# Side-chain swaps in an antibody against PaREP2b

The target was PaREP2b from Thermofilum sp., or possibly a single domain of that protein. The binder was an antibody Fv, whose heavy chain (HC) and light chain (LC) are each numbered sequentially here.

Target sequence: MAWRLSKFAARIELARKLRERGFYVRWHAYEFLLGYRGRLIGTLFLEPSKGRATLYCKRGAPLAEIERALREALSEVAGGVKLEVKEVG

Starting design: VH: EVQLVESGGGLVQPGGSLRLSCAASGLTASFMPTRWVRQAPGKGLEWVSLIVYPDNTYYADSVKGRFIISRHNSKNILYLQMNSLRAEDTAVYFCARFDFSGETLVWGQGTAVTVSA VL: DIQLTQSPSFLSASVGDRVTITCRASQGIDYELAWYQQKPGRAPKLLIYAGDILQSGVPSRFSGSGSGTVFTLTISSLQPEDFATYYCQQYYGLPYTFGQGTKLEIK

Modelled complex:
Amino acid sequence: MAWRLSKFAARIELARKLRERGFYVRWHAYEFLLGYRGRLIGTLFLEPSKGRATLYCKRGAPLAEIERALREALSEVAGGVKLEVKEVG
Amino acid sequence: EVQLVESGGGLVQPGGSLRLSCAASGLTASFMPTRWVRQAPGKGLEWVSLIVYPDNTYYADSVKGRFIISRHNSKNILYLQMNSLRAEDTAVYFCARFDFSGETLVWGQGTAVTVSA
Amino acid sequence: DIQLTQSPSFLSASVGDRVTITCRASQGIDYELAWYQQKPGRAPKLLIYAGDILQSGVPSRFSGSGSGTVFTLTISSLQPEDFATYYCQQYYGLPYTFGQGTKLEIK
Repeated sequence: MAWRLSKFAARIELARKLRERGFYVRWHAYEFLLGYRGRLIGTLFLEPSKGRATLYCKRGAPLAEIERALREALSEVAGGVKLEVKEVG
Repeated sequence: EVQLVESGGGLVQPGGSLRLSCAASGLTASFMPTRWVRQAPGKGLEWVSLIVYPDNTYYADSVKGRFIISRHNSKNILYLQMNSLRAEDTAVYFCARFDFSGETLVWGQGTAVTVSA
Repeated sequence: DIQLTQSPSFLSASVGDRVTITCRASQGIDYELAWYQQKPGRAPKLLIYAGDILQSGVPSRFSGSGSGTVFTLTISSLQPEDFATYYCQQYYGLPYTFGQGTKLEIK
């Protein structure tokens, strides 16, 4: 359930799952700075009470790969999280 | 390193408006959520607002409906539009953003707002 | 909203004393609590985050402990430069609220 991401341990596990999939990850509270293939790509922001995660992503990133990897990592940590992707800049 | 500079503070009458600015610099500045925190004279810190991106904003109950946080799309400038100001909004206003390179919350120096008849 | 209550609100102590400040949350916040030091006319300075992790550059006489609803900041041997107001802040859930502060005076 998406509310699991309100737990500190679940966010530690999410970071670990993302790193296993090739992401550079730094995070604080609900803010995850992501890099992929040597480039910073944007910020993932978690809203567990709304069952939502939003990636604010640079134009030109390989979105299909990134989105697939994010969906897989999120589902392994907490079911019921809706991922939105918004291209910025 | 992220650096933050606030501006736009001043003296304003109750019911008036004022716009604060927070200029940010650094590699991750355009991606990172930024917050406003205020401190009334002789009082504690109060979280005011957070912006993740223009369409994702949050406010303390004490300012909801009166304050609007926004950002300039093409510049690393954050705004806090303060409307319907009250005496209790008198405070130094800080902007703050997490800096992952230093693993700390970076604060500006603050800008003073005085709401007085 | 998650309310944080600090105790004591005001504390007077001598150089060399061990000082403990407590922060109580109105609901569980896991480890997502930070401690700040603020001197008059300055922006707050982060001391401790995640309940017990010392920020780089902060003297080792500062320590944090706790989880869930009760957290403590300890200064093991008070120094003259530790005169300040101390705040806890939770970042478990928006709005990221602060405690009311603890003013520490050095005798």

The site spanned a helical patch around target F8 and R11, a loop carrying A29 and Y30, and strands bearing R26, E31, F45, E47 and Y56. All structures and binding effects were computed rather than measured, and could be mistaken. Each trial was compared with the baseline, the best design up to that point.

## Trial 1: LC L94I

For LC L94I, the binding prediction came out level with the baseline. This CDR-L3 leucine had no stable contact with the target, and isoleucine only grazed target F45. Rebranching a hydrophobic side chain at the margin apparently mattered little, and leucine stayed.

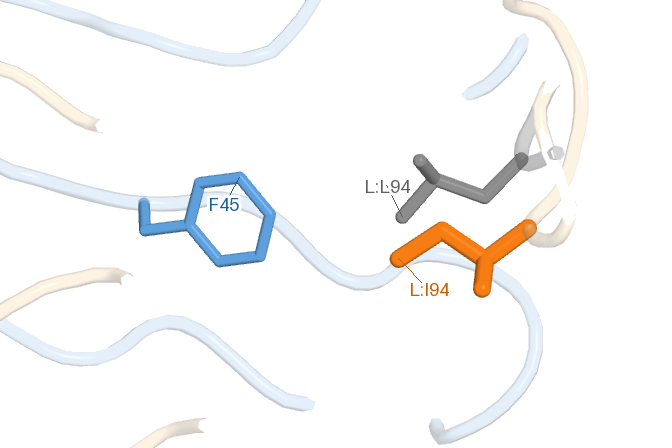
LC L94I beside target F45, with the old side chain in gray, the new one in orange and target residues in blue. Here and below, any dashes link polar atoms that lie close in one sampled model; the text goes by what most predictions agree on, which may be fewer bonds.

## Trial 2: LC Y91G

The LC Y91G variant's computed affinity seemed the same as the baseline's. The CDR-L3 tyrosine had rested against target A29, whereas glycine just brushed target Y30, and LC Y31 lost its contact with target F8. That a whole ring could go suggested it contributed little. The swap was not kept.

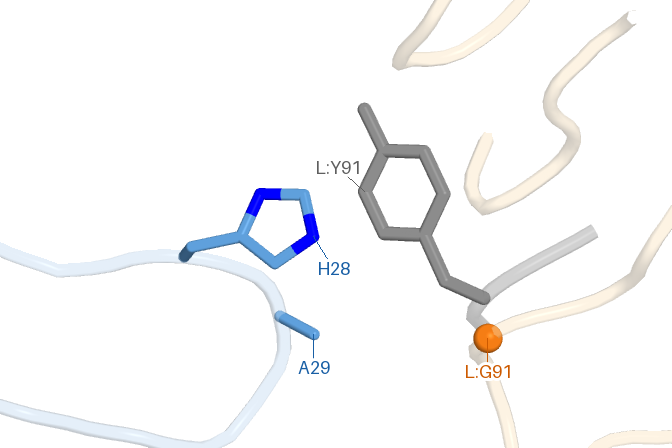
LC Y91G with target H28 and A29.

## Trial 3: LC E32D

The binder was altered by LC E32D, and its predicted grip tightened. In CDR-L1, the glutamate had lain against target F8 and formed a salt bridge with target R11. Aspartate kept the bridge and traded the F8 contact for packing and a hydrogen bond with target Y30, although LC Y92 lost its backbone hydrogen bond to that residue. One methylene fewer may have seated the carboxylate better. This became the baseline.

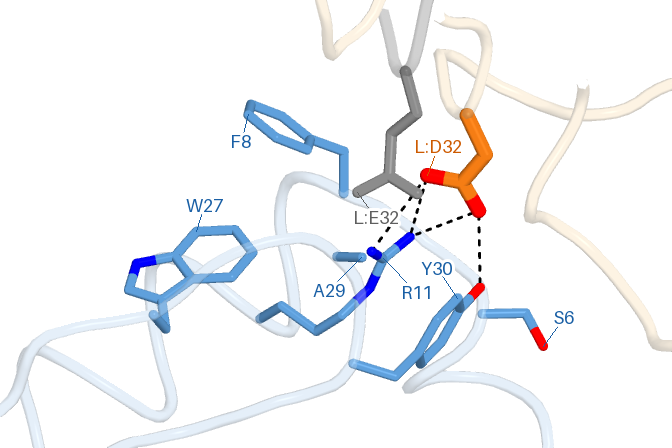
LC E32D among target S6, F8, R11, W27, A29 and Y30.

## Trial 4: HC F100H, HC S101E and LC Y91L

With HC F100H, HC S101E and LC Y91L together, affinity was estimated to be higher than the baseline's. In CDR-H3, histidine preserved the phenylalanine's backbone hydrogen bond to target R26 and its packing against R26, W27 and L33, but not H28. The glutamate came lightly against target R26, where serine had made no lasting contact. LC L91 skimmed target H28, A29 and Y30, replacing the tyrosine's firmer contact with the last two.

LC Y92 regained its bond to target Y30 as LC D32 let go of it, and LC D30 shifted its packing from target K7 to F8. Extra negative charge near the arginine may have helped, but no swap could be credited alone. All three were carried forward.

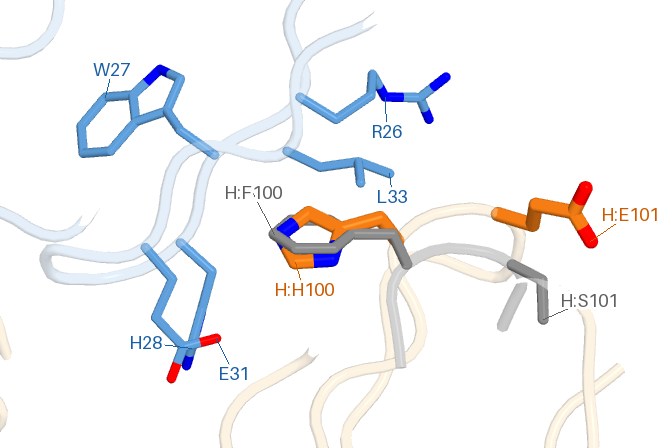
HC F100H and S101E with target R26, W27, H28, E31 and L33.

## Trial 5: HC D55A

Modelled binding for HC D55A was on a par with the baseline. The swap removed a salt bridge between CDR-H2 and target K86, and alanine offered nothing in its place. Exposed ion pairs often barely repay the cost of shedding water, which may have applied here. Aspartate stayed.

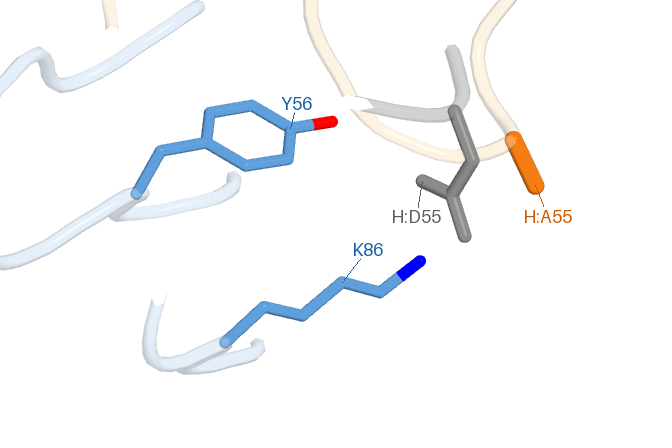
HC D55A near target Y56 and K86.

## Trial 6: LC Y92H

The LC Y92H variant appeared to have higher predicted affinity than the baseline. Both CDR-L3 residues leaned on target S6 and made a backbone hydrogen bond to target Y30, so local contacts did not explain the gain.

The differences lay across the interface. HC F31, M32 and Y53 picked up target Y56, T43 and T54, respectively, while HC V52, Y53 and D55 lost target Y56, V88 and K86. The smaller ring perhaps let the Fv settle differently. Histidine joined the baseline.

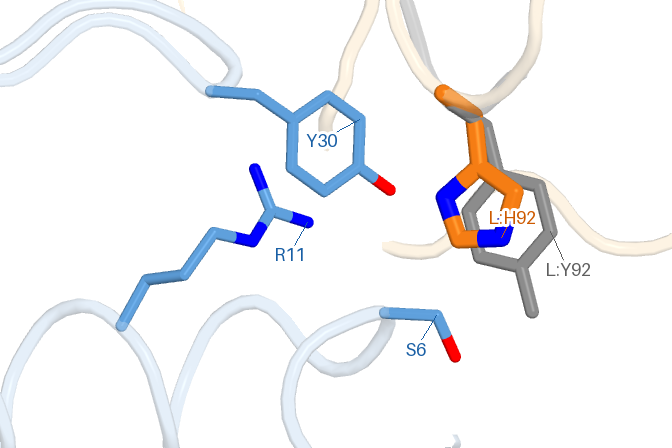
LC Y92H with target S6, R11 and Y30.

## Trial 7: HC Y53A

The HC Y53A swap strengthened the modelled grip. This CDR-H2 tyrosine had covered target T54, Y56 and K86, while alanine touched only Y56. With the ring gone, HC N56 hydrogen-bonded to target T54 and K86, and HC Y58 came against target F45. The tyrosine had plausibly been keeping its neighbors from the sheet. Alanine was adopted.

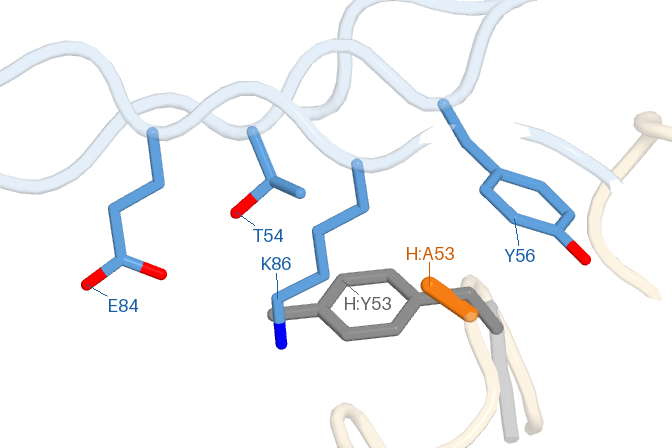
HC Y53A facing target T54, Y56, E84 and K86.

## Trial 8: HC Y58L

The HC Y58L variant's affinity was estimated to be far below the baseline's. The CDR-H2 tyrosine had lain against target F45 and E47 and hydrogen-bonded to E47; leucine made no persistent contact. HC F31 and P33 also lost some packing, although HC V52 recovered target Y56. Leucine probably lacked both the reach and the polar tip this spot favored. Tyrosine stayed.

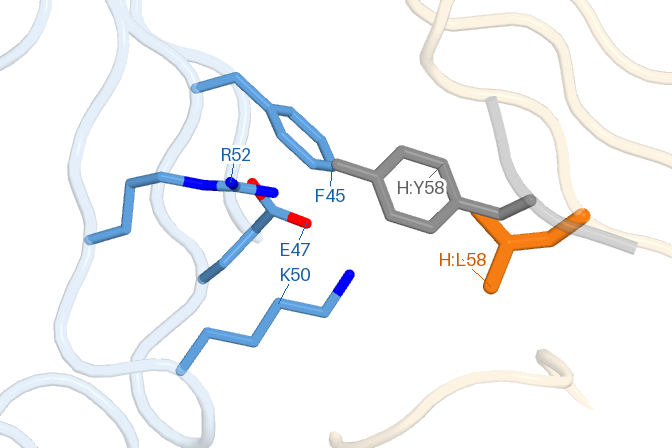
HC Y58L with target F45, E47, K50 and R52.

## Trial 9: HC F31S, M32Y and P33S

For HC F31S, M32Y and P33S, the binding prediction was a loss against the baseline. In CDR-H1, F31 had nestled among target L33, G42, Y56 and K58, with a backbone hydrogen bond to T43; serine merely grazed target E31. HC M32 had touched target L33 and T43, but tyrosine met V88 instead.

HC S33 replaced proline's packing against target E31 and T43 with a hydrogen bond to E31, while HC R35 lost its salt bridge to that glutamate. Lost hydrophobic burial was a likely cause, though the swaps could not be separated. None was kept.

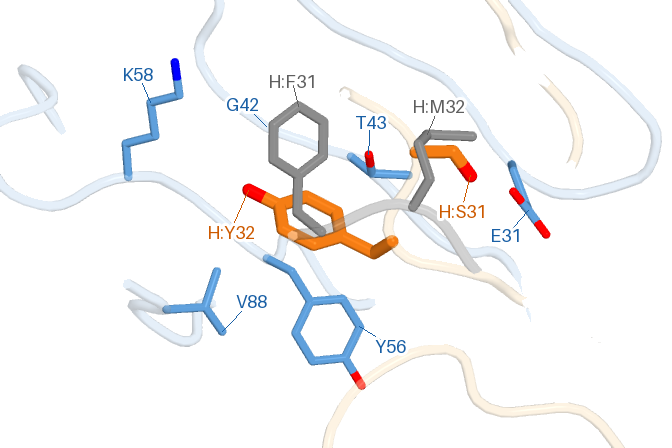
HC F31S and M32Y with target E31, G42, T43, Y56, K58 and V88, the old binder laid onto the new pose.

## Trial 10: HC P54K

The computed affinity of HC P54K looked unchanged from the baseline. The CDR-H2 proline had sat against target Y56, whereas lysine only brushed Y56 and G89. New contacts from HC A53 and D55 to target K86 may have compensated. Proline remained.

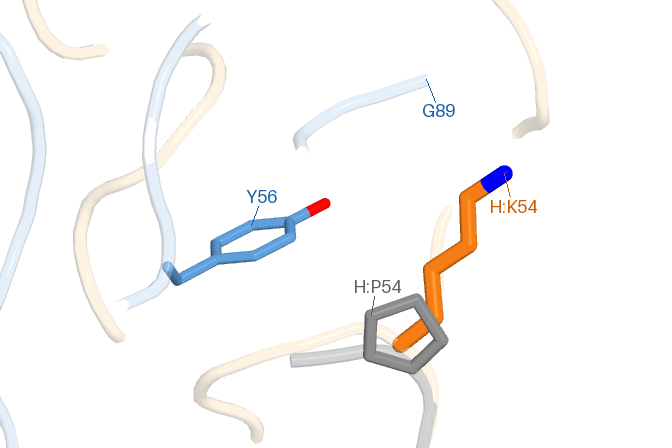
HC P54K beside target Y56 and G89.

## Trial 11: HC T28R, HC F31G and LC Y96Q

The binder received HC T28R, HC F31G and LC Y96Q, and its predicted hold loosened. In CDR-H1, arginine met target L40 where threonine had met L33, and glycine reduced the phenylalanine's broad footprint to faint contact with target T43 and Y56. In CDR-L3, glutamine gave up the tyrosine's light touch on target Y30 and F45.

New hydrogen bonds, from HC Y58 to target R52 and HC H100 to target E31, evidently did not make up the difference. Removing HC F31 was again a suspect, but again not in isolation. The baseline stood.

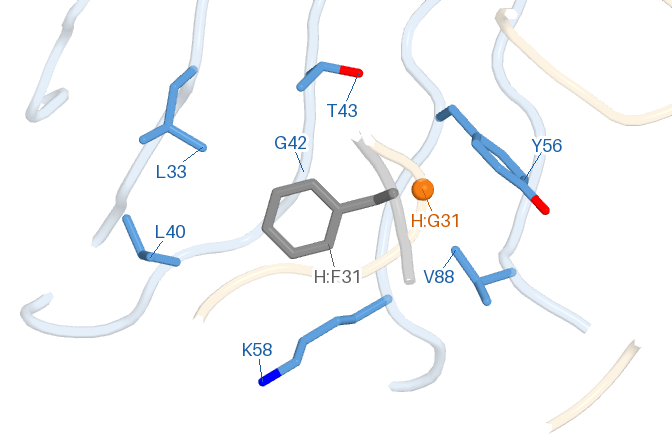
HC F31G with target L33, L40, G42, T43, Y56, K58 and V88.

## Trial 12: LC Y31R

The LC Y31R variant's affinity was estimated to be close to the baseline's. Both side chains lay against target F8 from CDR-L1. Arginine's aliphatic stem and flat guanidinium can cover an aromatic ring, which may explain the tolerance. Tyrosine was retained.

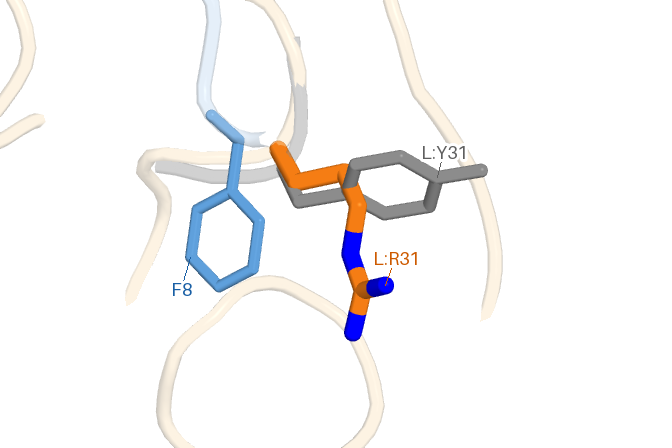
LC Y31R against target F8.

## Trial 13: LC L91Q

Predicted binding for LC L91Q matched the baseline. Leucine had skimmed target H28, A29 and Y30, and glutamine skimmed the last two. Such loose contact presumably made polarity unimportant, and leucine stayed.

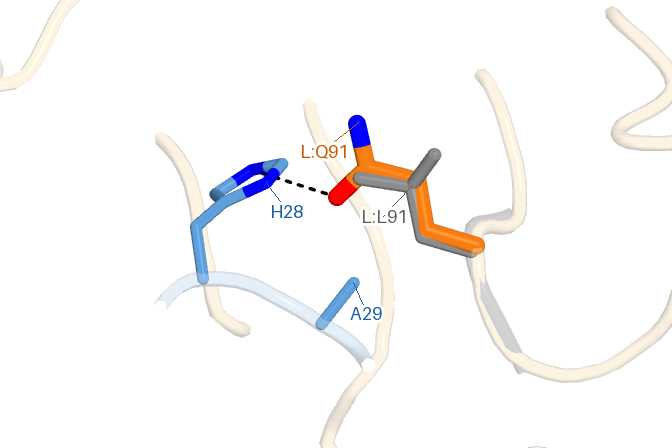
LC L91Q near target H28 and A29.

## Trial 14: HC S30W, M32H and N56A

With HC S30W, M32H and N56A, modelled affinity appeared lower than the baseline's. In CDR-H1, tryptophan pressed against target V88, which serine had only grazed, but histidine kept just a trace of methionine's contact with target L33 and none with T43. In CDR-H2, alanine touched target Y56 but could not make the asparagine's hydrogen bonds to T54 and K86.

HC T28 and F31 also left target L33, and HC L50 left target F45. Either the lost bonds or the thinner packing could have been responsible. All three swaps were dropped.

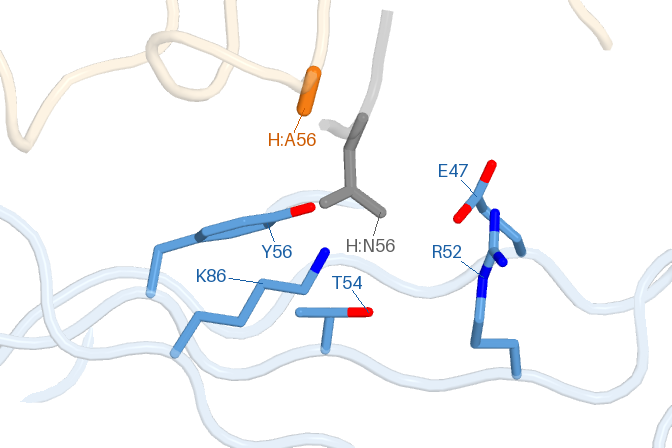
HC N56A with target E47, R52, T54, Y56 and K86.

## Trial 15: LC L91I

The LC L91I swap left the predicted grip as it was. Isoleucine sat more firmly against target A29, replacing leucine's glancing contacts with H28, A29 and Y30. Like glycine and glutamine before it, it suggested a permissive position. Leucine was kept.

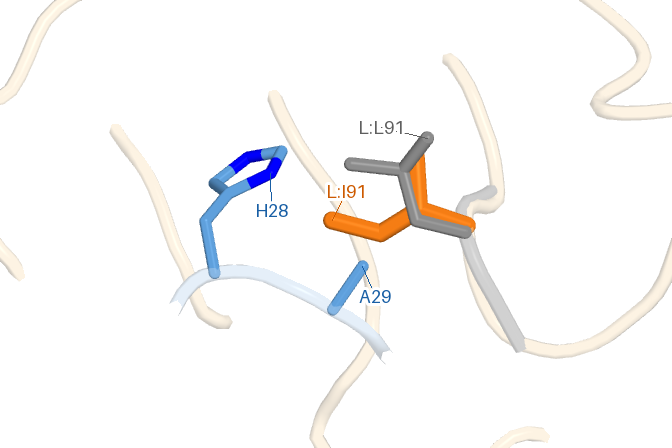
LC L91I with target H28 and A29.

## What the predictions favor

The best design came from trial 7 and carried HC Y53A, F100H and S101E with LC E32D, Y91L and Y92H. It was predicted to bind far better than the start, with a confidently modelled interface.

Final design: VH: EVQLVESGGGLVQPGGSLRLSCAASGLTASFMPTRWVRQAPGKGLEWVSLIVAPDNTYYADSVKGRFIISRHNSKNILYLQMNSLRAEDTAVYFCARFDHEGETLVWGQGTAVTVSA VL: DIQLTQSPSFLSASVGDRVTITCRASQGIDYDLAWYQQKPGRAPKLLIYAGDILQSGVPSRFSGSGSGTVFTLTISSLQPEDFATYYCQQLHGLPYTFGQGTKLEIK

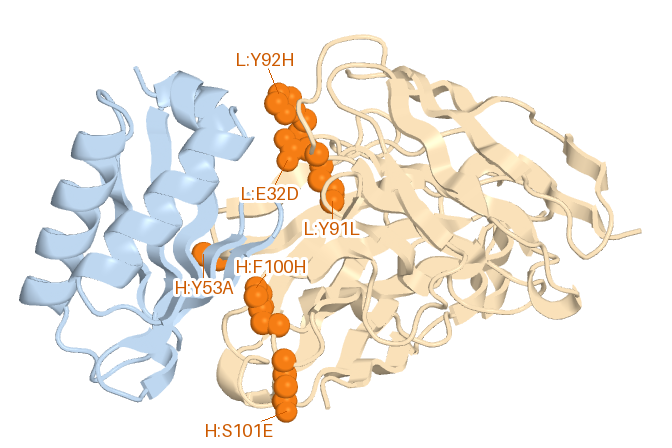
The final complex, with the target in pale blue, the binder in pale orange and side chains that differ from the start as orange spheres.

On the target's strands, the predictions most clearly favored tyrosine at HC 58, reaching target F45 and E47, and a small residue at HC 53, apparently making room for HC N56 to bond with target T54 and K86. Hydrophobic HC F31 and M32 covered the area around target L33 and T43, though their support came only from combined swaps.

At the helical patch, the predictions preferred aspartate to glutamate at LC 32, opposite target R11, and histidine to tyrosine at LC 92. The final model also paired HC R35 with target E31 and HC E103 with target R26, with HC H100 alongside R26. Neither pair was tested directly, and the dispensable HC D55 bridge cautioned against valuing every ion pair.

HC 54 and LC 31, 91 and 94 tolerated the alternatives tried. The predictions argued against trading HC Y58 for leucine, restoring a bulky ring at HC 53, or stripping the hydrophobic side chains from CDR-H1.